# Fitting a minibinder to a Streptomyces monooxygenase

The surface this binder covers, on an antibiotic biosynthesis monooxygenase from Streptomyces, runs from an acidic strand across a hydrophobic patch to a helical rim. The binder is a helical protein of 81 residues. Every structure here is computed, and every effect comes from comparing predicted interfaces rather than from measurement.

Target sequence: MQPAAIEVVRFTVDPANTDKLLAEHPRFAAAVRENCEGLRSLKLLRVDERTWIDVAEWETRAHALKAAEALPELPACRPLFALIDEGLSMDVGEIAAQD

Starting binder: MSEARRRLLEGARRLAAEFDDEELREAILRAAEEVLREEVPDDDVRSEFKQAAIMGSMIIMSRHGIDGREFSRLLRRYVGR

Here is the predicted structure of the unmutated complex.
Amino acid sequence: MQPAAIEVVRFTVDPANTDKLLAEHPRFAAAVRENCEGLRSLKLLRVDERTWIDVAEWETRAHALKAAEALPELPACRPLFALIDEGLSMDVGEIAAQD
Amino acid sequence: MSEARRRLLEGARRLAAEFDDEELREAILRAAEEVLREEVPDDDVRSEFKQAAIMGSMIIMSRHGIDGREFSRLLRRYVGR
Repeated sequence: MQPAAIEVVRFTVDPANTDKLLAEHPRFAAAVRENCEGLRSLKLLRVDERTWIDVAEWETRAHALKAAEALPELPACRPLFALIDEGLSMDVGEIAAQD
Repeated sequence: MSEARRRLLEGARRLAAEFDDEELREAILRAAEEVLREEVPDDDVRSEFKQAAIMGSMIIMSRHGIDGREFSRLLRRYVGR
């Protein structure tokens, strides 16, 4: 029995492309659900004018890691990836406590 | 091979050389090889490499504790924006 996992991806986008990012993100989420197993939720956070965080909950850590390896190869994901200026960090953690 | 493709390959090699991490170096070089093998127009090779390198390397950087800001800085330095 594996705990659920949270994936946190921090990246930047040229502020001129903010509207494109917001338009494309639901298409990206749909592509992930269609091609990968175990996605429970995906939320896009805006940290500042150019800095964003995608927060995803997955059924297991293994689902998250499998998706992270597969998604770069999916043509449906390219429009979102093309908007990324800097990939800052990616962390996947298992939920150890919920209060 | 065109001048644009030669510059890309050289930039990718210099970027990879900045890291001691073998898996990261291989991912960077693989991204370059894929772009150079594909029929990507010369004007697009840097953009295609940037996307492939970022997306192919982020999980490795996470697993191996490599700073994504440093990777991005070096990518801009050797390959351009």

Each design changes the best design so far, initially the starting binder, and is judged against it. Changed residues always belong to the binder.

## Along the target's strand

What does Lys50Asn+Ile54Thr do in helix 3? The predicted effect is negative. Lys50 packs against the target's Asp85, forms a salt bridge with it and hydrogen bonds to its backbone. Short, neutral asparagine holds no steady contact. Position 54 only grazes the target either way, so losing lysine is the likelier cause.

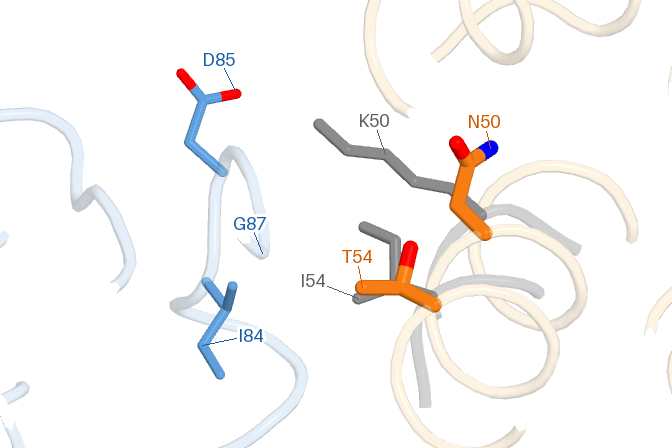
Lys50Asn+Ile54Thr near the target's Ile84, Asp85 and Gly87, with old side chains gray, new ones orange and target residues blue. Dashes in these pictures mark polar contacts in a single prediction; the description keeps to bonds found in a majority of the models.

How does Ile59Phe+Gly68Arg fare? Its predicted effect is strongly negative. Ile59, in helix 3, rests on the target's Met90, while Gly68, in helix 4, brushes Gly87 and Leu88. Both replacements add bulk and could crowd the interface, but the model cannot place this binder confidently, so the new contacts are unknown.

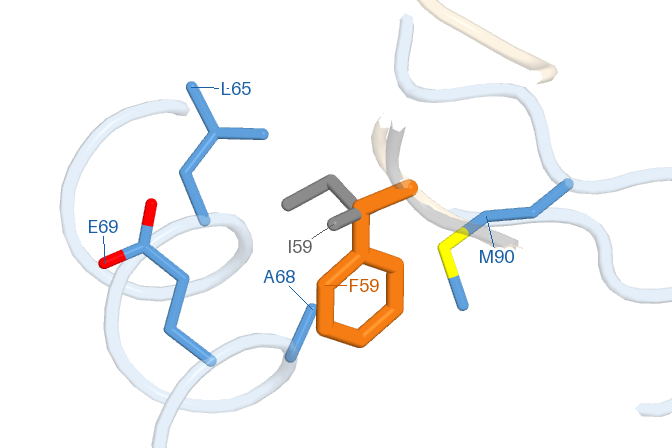
Ile59Phe, laid onto the earlier pose, near the target's Leu65, Ala68, Glu69 and Met90.

What about Ser62Glu alone, in helix 3? The predicted effect is large and negative. Serine hydrogen bonds to the backbone of the target's Met90, and with glutamate no reliable pose emerges. A longer, charged side chain probably fits poorly so close to the strand.

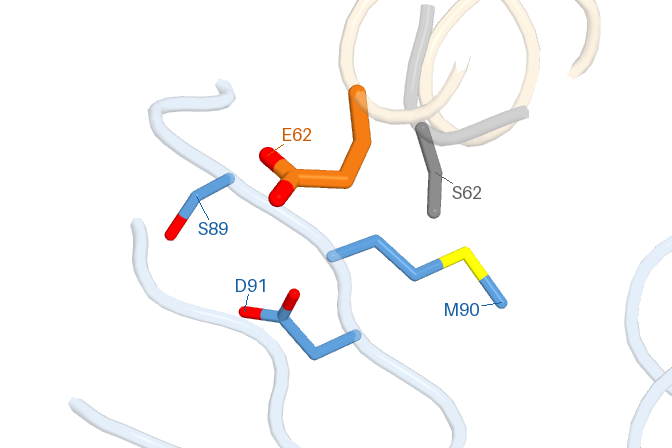
Ser62Glu beside the target's Ser89, Met90 and Asp91.

Where does Ser72Glu+Arg76Tyr lead in helix 4? To a sharply negative predicted effect. Ser72 lies against the target's Glu86, and Arg76 forms a salt bridge with it. The pair adds an acid near an acid and removes a positive partner, which may explain why the binding mode becomes uncertain.

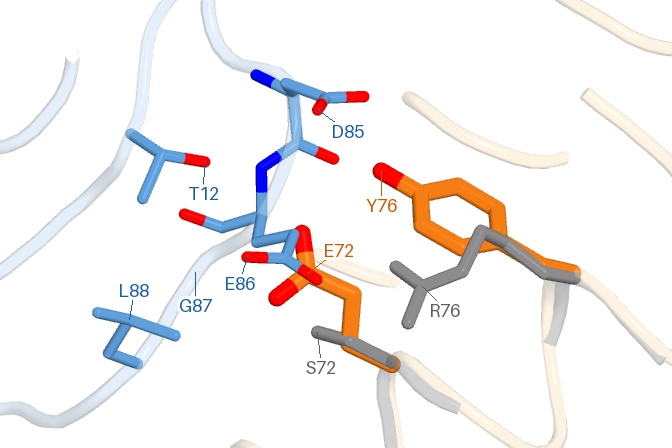
Ser72Glu+Arg76Tyr, laid onto the earlier pose, near the target's Asp85, Glu86 and Leu88.

And Ser62Phe+Gly68Glu? The predicted effect is heavily negative, with no dependable placement. Phenylalanine cannot reproduce serine's side-chain hydrogen bond to the target's Met90, and glutamate adds size and charge beside Gly87 and Leu88. Crowding is plausible at either position.

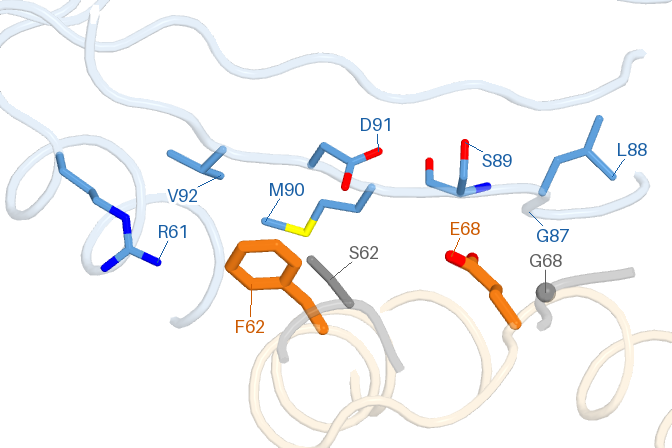
Ser62Phe+Gly68Glu along the target's strand from Gly87 to Val92.

## Helix 4 opposite Glu86 and Leu88

What follows from Arg69Ser+Arg76Gln? A strongly negative predicted effect. Arg69 lays its long side chain on the target's Leu88, and Arg76 pairs with Glu86. Removing both takes away reach and positive charge opposite an acidic strand, and the model no longer settles on a pose.

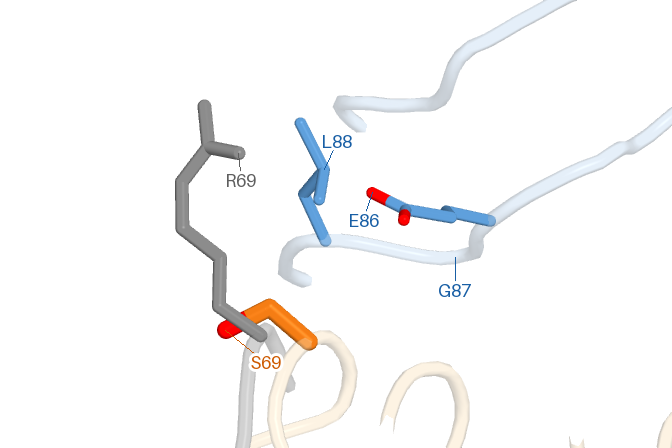
Arg69Ser near the target's Glu86, Gly87 and Leu88.

How does Arg63Met+Arg76Gln compare with the best design so far? Its predicted effect is negative. Position 63, in helix 3, has no lasting target contact before or after. Gln76 gives up the salt bridge to the target's Glu86, and the binder's Arg81 also loses its bridge to Asp85. The pose survives, suggesting that losing Arg69 deepened the previous design's drop.

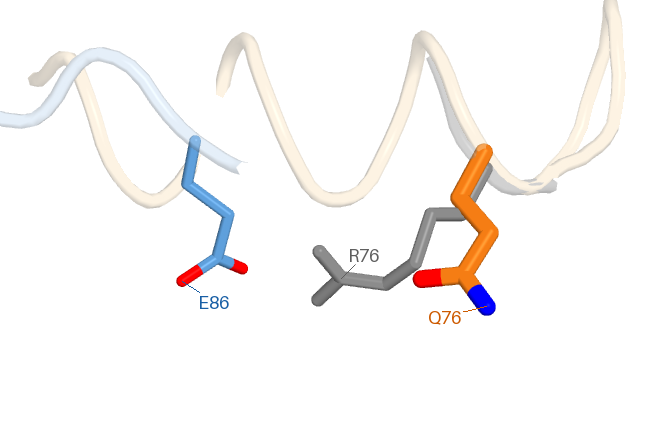
Arg76Gln opposite the target's Glu86.

What happens with Arg69Asn+Arg76Asn? The predicted effect is negative by a wide margin, and the binder's position is unresolved. Asparagine can hydrogen bond, but it probably lacks the length to cover the target's Leu88 and has no charge to offer Glu86.

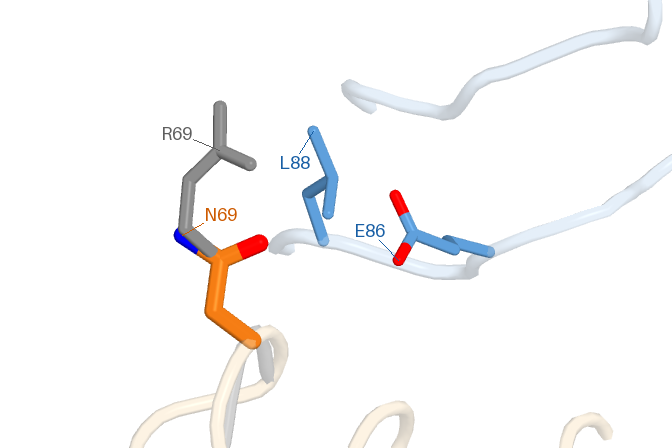
Arg69Asn, laid onto the earlier pose, near the target's Glu86 and Leu88.

## The helical rim and hydrophobic patch

What does Glu34Arg do in helix 2? The predicted effect is positive, and this becomes the best design so far. Glu34 sits near the target's Glu73, like charge against like. Arginine packs against Glu73, forms a salt bridge with it and hydrogen bonds to the backbone of Pro72. Reversing the charge appears to turn repulsion into attraction.

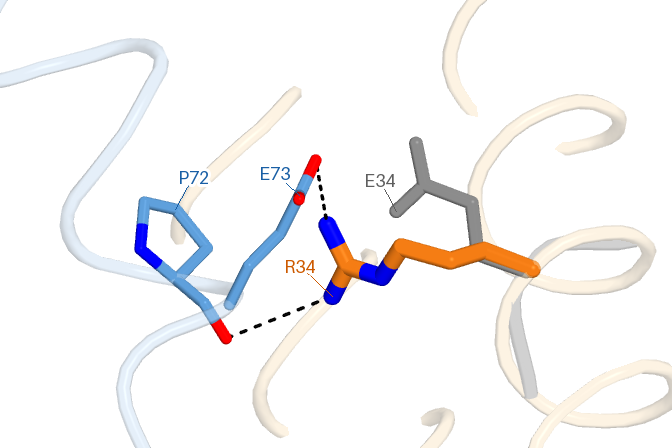
Glu34Arg by the target's Pro72 and Glu73, with the old binder laid onto the new pose.

With Arg34 in place, how does Gln51Ile+Arg69Ala perform? The predicted effect is negative. In helix 3, Ile51 keeps glutamine's contacts with the target's Phe81 and Ala82 and adds Arg78. The binder's Ile54 also gains Phe81, and its Met55 gains Leu71. Ala69, however, only skims Gly87 and Leu88, and that lost packing may outweigh the gains.

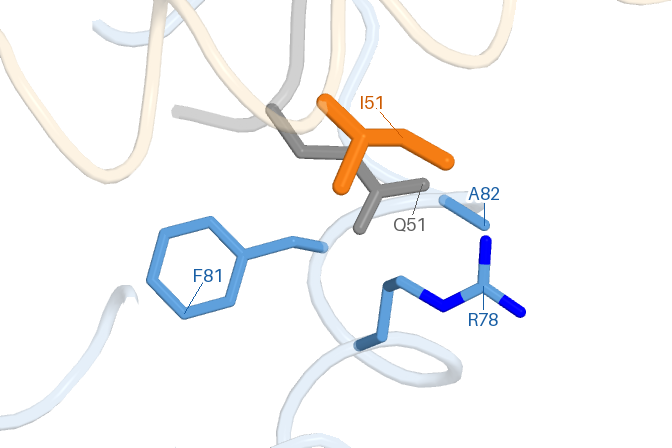
Gln51Ile against the target's Arg78, Phe81 and Ala82.

What comes of Gly56Ser+Ile59Leu, both in helix 3? A positive predicted effect, so both are carried forward. The contacts hardly explain it: position 56 still grazes the target's Pro72, position 59 still rests on Met90, and the binder's Arg34 loses its salt bridge to Glu73. Both new residues generally suit a helix better than those they replace, which might contribute.

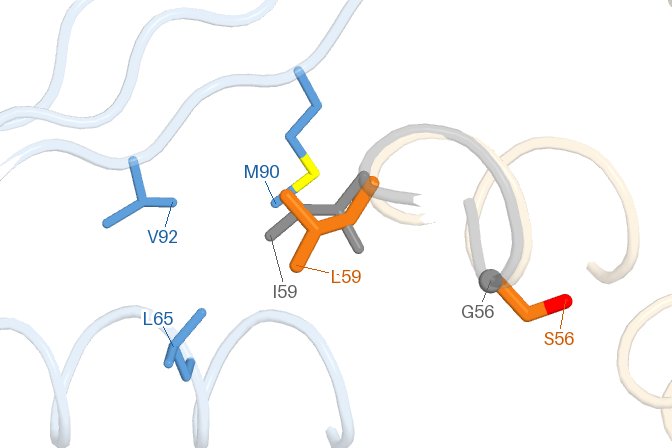
Gly56Ser+Ile59Leu, with the target's Leu65, Met90 and Val92.

What about Lys50Arg+Met55Ala in the same helix? Here the predicted effect is positive, and both join the best design so far. Lys50 has by now only slight contact with the target's Ile84 and Asp85. Arginine, with several hydrogen bond donors, reaches both backbones and forms a salt bridge with Asp85. Ala55 still meets Pro72 and Phe81, and the binder's Ile54 settles onto Ile84, though its Glu48 loses a bridge to Arg78. Smaller alanine may let the helix sit closer, but neither change is tested alone.

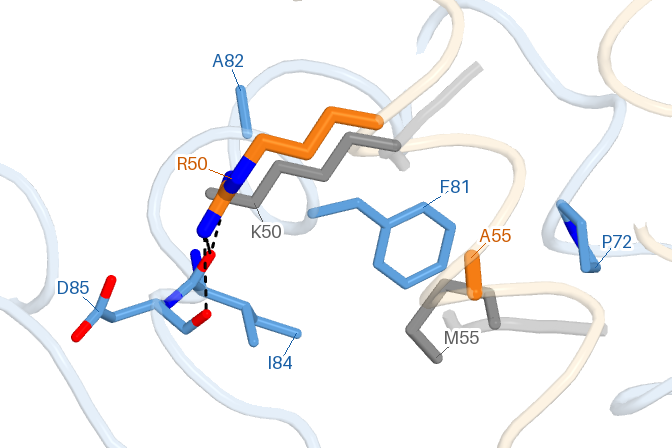
Lys50Arg+Met55Ala with the target's Pro72, Phe81, Ile84 and Asp85.

## The charged edges

How does Ser56Lys+Arg69Ile turn out? Its predicted effect is negative. Lys56 keeps the contact that serine now makes with the target's Pro72 and adds a salt bridge to Glu73, but the binder's Arg34 stops packing there. Ile69 still covers Leu88, yet drops the bridge Arg69 has formed with Glu86. Either loss could be responsible.

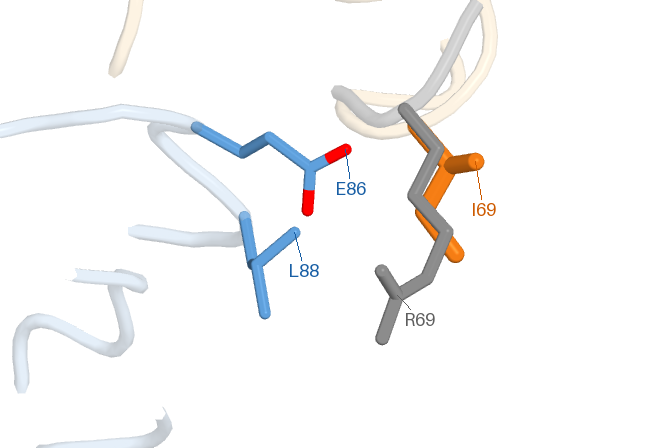
Arg69Ile beside the target's Glu86 and Leu88.

What if Arg34Glu restores the starting residue? The predicted effect is negative. Arginine's packing on the target's Glu73 disappears, and glutamate finds no stable partner. The binder's Glu48 regains its bridge to Arg78, but its Ile54 leaves Ile84. Arginine thus seems useful here even without a salt bridge.

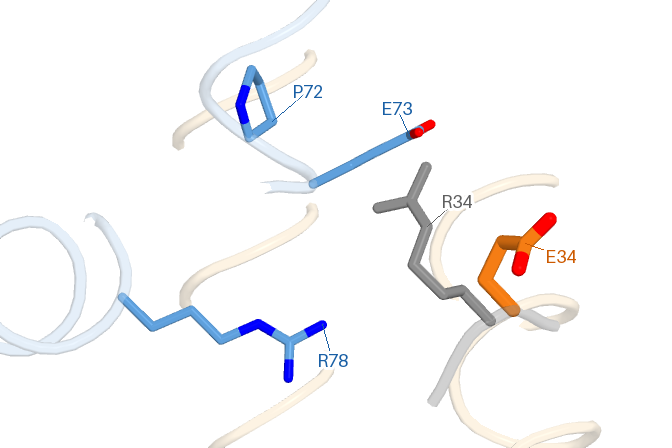
Arg34Glu near the target's Pro72, Glu73 and Arg78.

And Arg34Val+Glu48Met? This predicted effect is negative too. Short valine scarcely reaches the target's Glu73. Met48, in helix 3, packs against Arg78, which glutamate only brushed, but the binder's Ile54 again loses Ile84. The new packing apparently does not cover the losses.

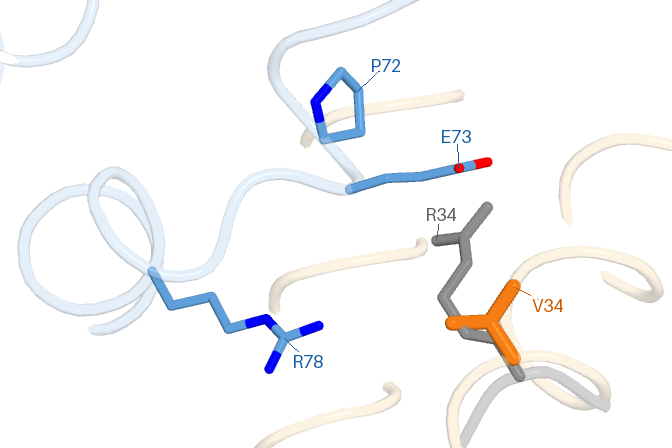
Arg34Val near the target's Pro72, Glu73 and Arg78.

What does Arg34Gln+Glu38Asp bring? A strongly negative predicted effect, with no trustworthy pose. Glutamine removes the positive charge beside the target's Glu73. Glu38, in a loop, forms a salt bridge with Arg78, and shorter aspartate may not span that gap. Their separate contributions are unknown.

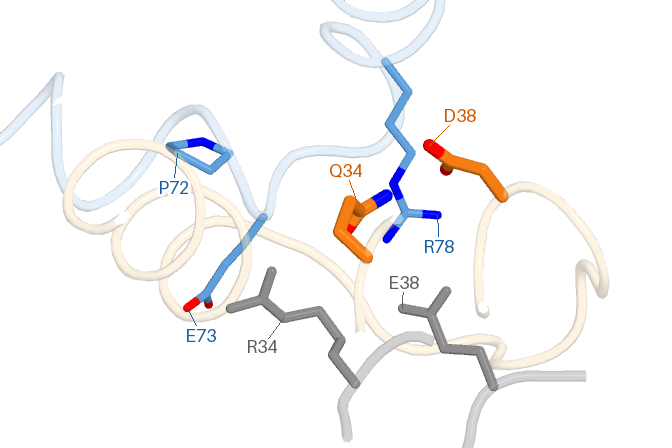
Arg34Gln+Glu38Asp, laid onto the earlier pose, near the target's Pro72, Glu73 and Arg78.

## What this target wants

The best design overall carries Glu34Arg+Lys50Arg+Met55Ala+Gly56Ser+Ile59Leu. It has a confidently modelled interface and is predicted to be far better than the start.

Final binder: MSEARRRLLEGARRLAAEFDDEELREAILRAAERVLREEVPDDDVRSEFRQAAIASSMLIMSRHGIDGREFSRLLRRYVGR

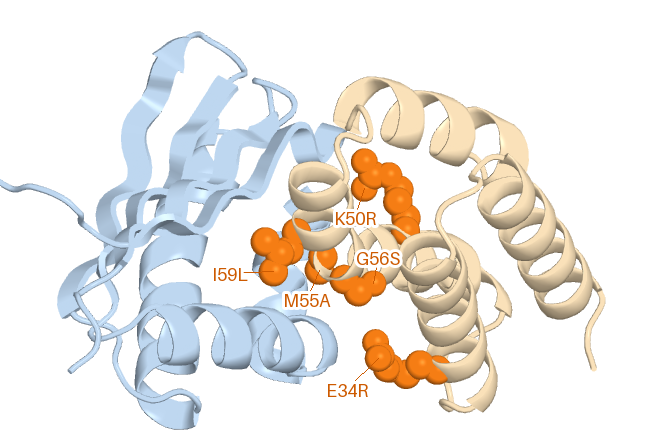
The final complex, with the target pale blue, the binder pale orange and side chains that differ from the start as orange spheres.

The predictions favor long, positive side chains facing the target's acids: Arg34 at Glu73, Arg50 at Asp85, and Arg69 and Arg76 at Glu86, with Arg69 also covering Leu88. The binder's Glu38 supplies the opposite charge for the target's Arg78.

Between these, they favor close packing from helix 3. The binder's Gln51 meets Arg78, Phe81 and Ala82, its Ile54 meets Ile84, and its small Ala55 and Ser56 lie against Pro72. Hydrophobic Met58, never varied, spans the target's Val9, Gly87, Ser89 and Met90, with the binder's Leu59 also on Met90. Along the strand, the favored binder residues stay small: Ser62 with its bond to the target's backbone, Gly68 and Ser72.

The predictions argue against acids at binder positions 34 and 62 and against trading the interface arginines for neutral residues. With less certainty, since those changes came in pairs, they also disfavor an aromatic ring at 59 or 62, bulk at 68, an acid at 72 and a shorter acid at 38.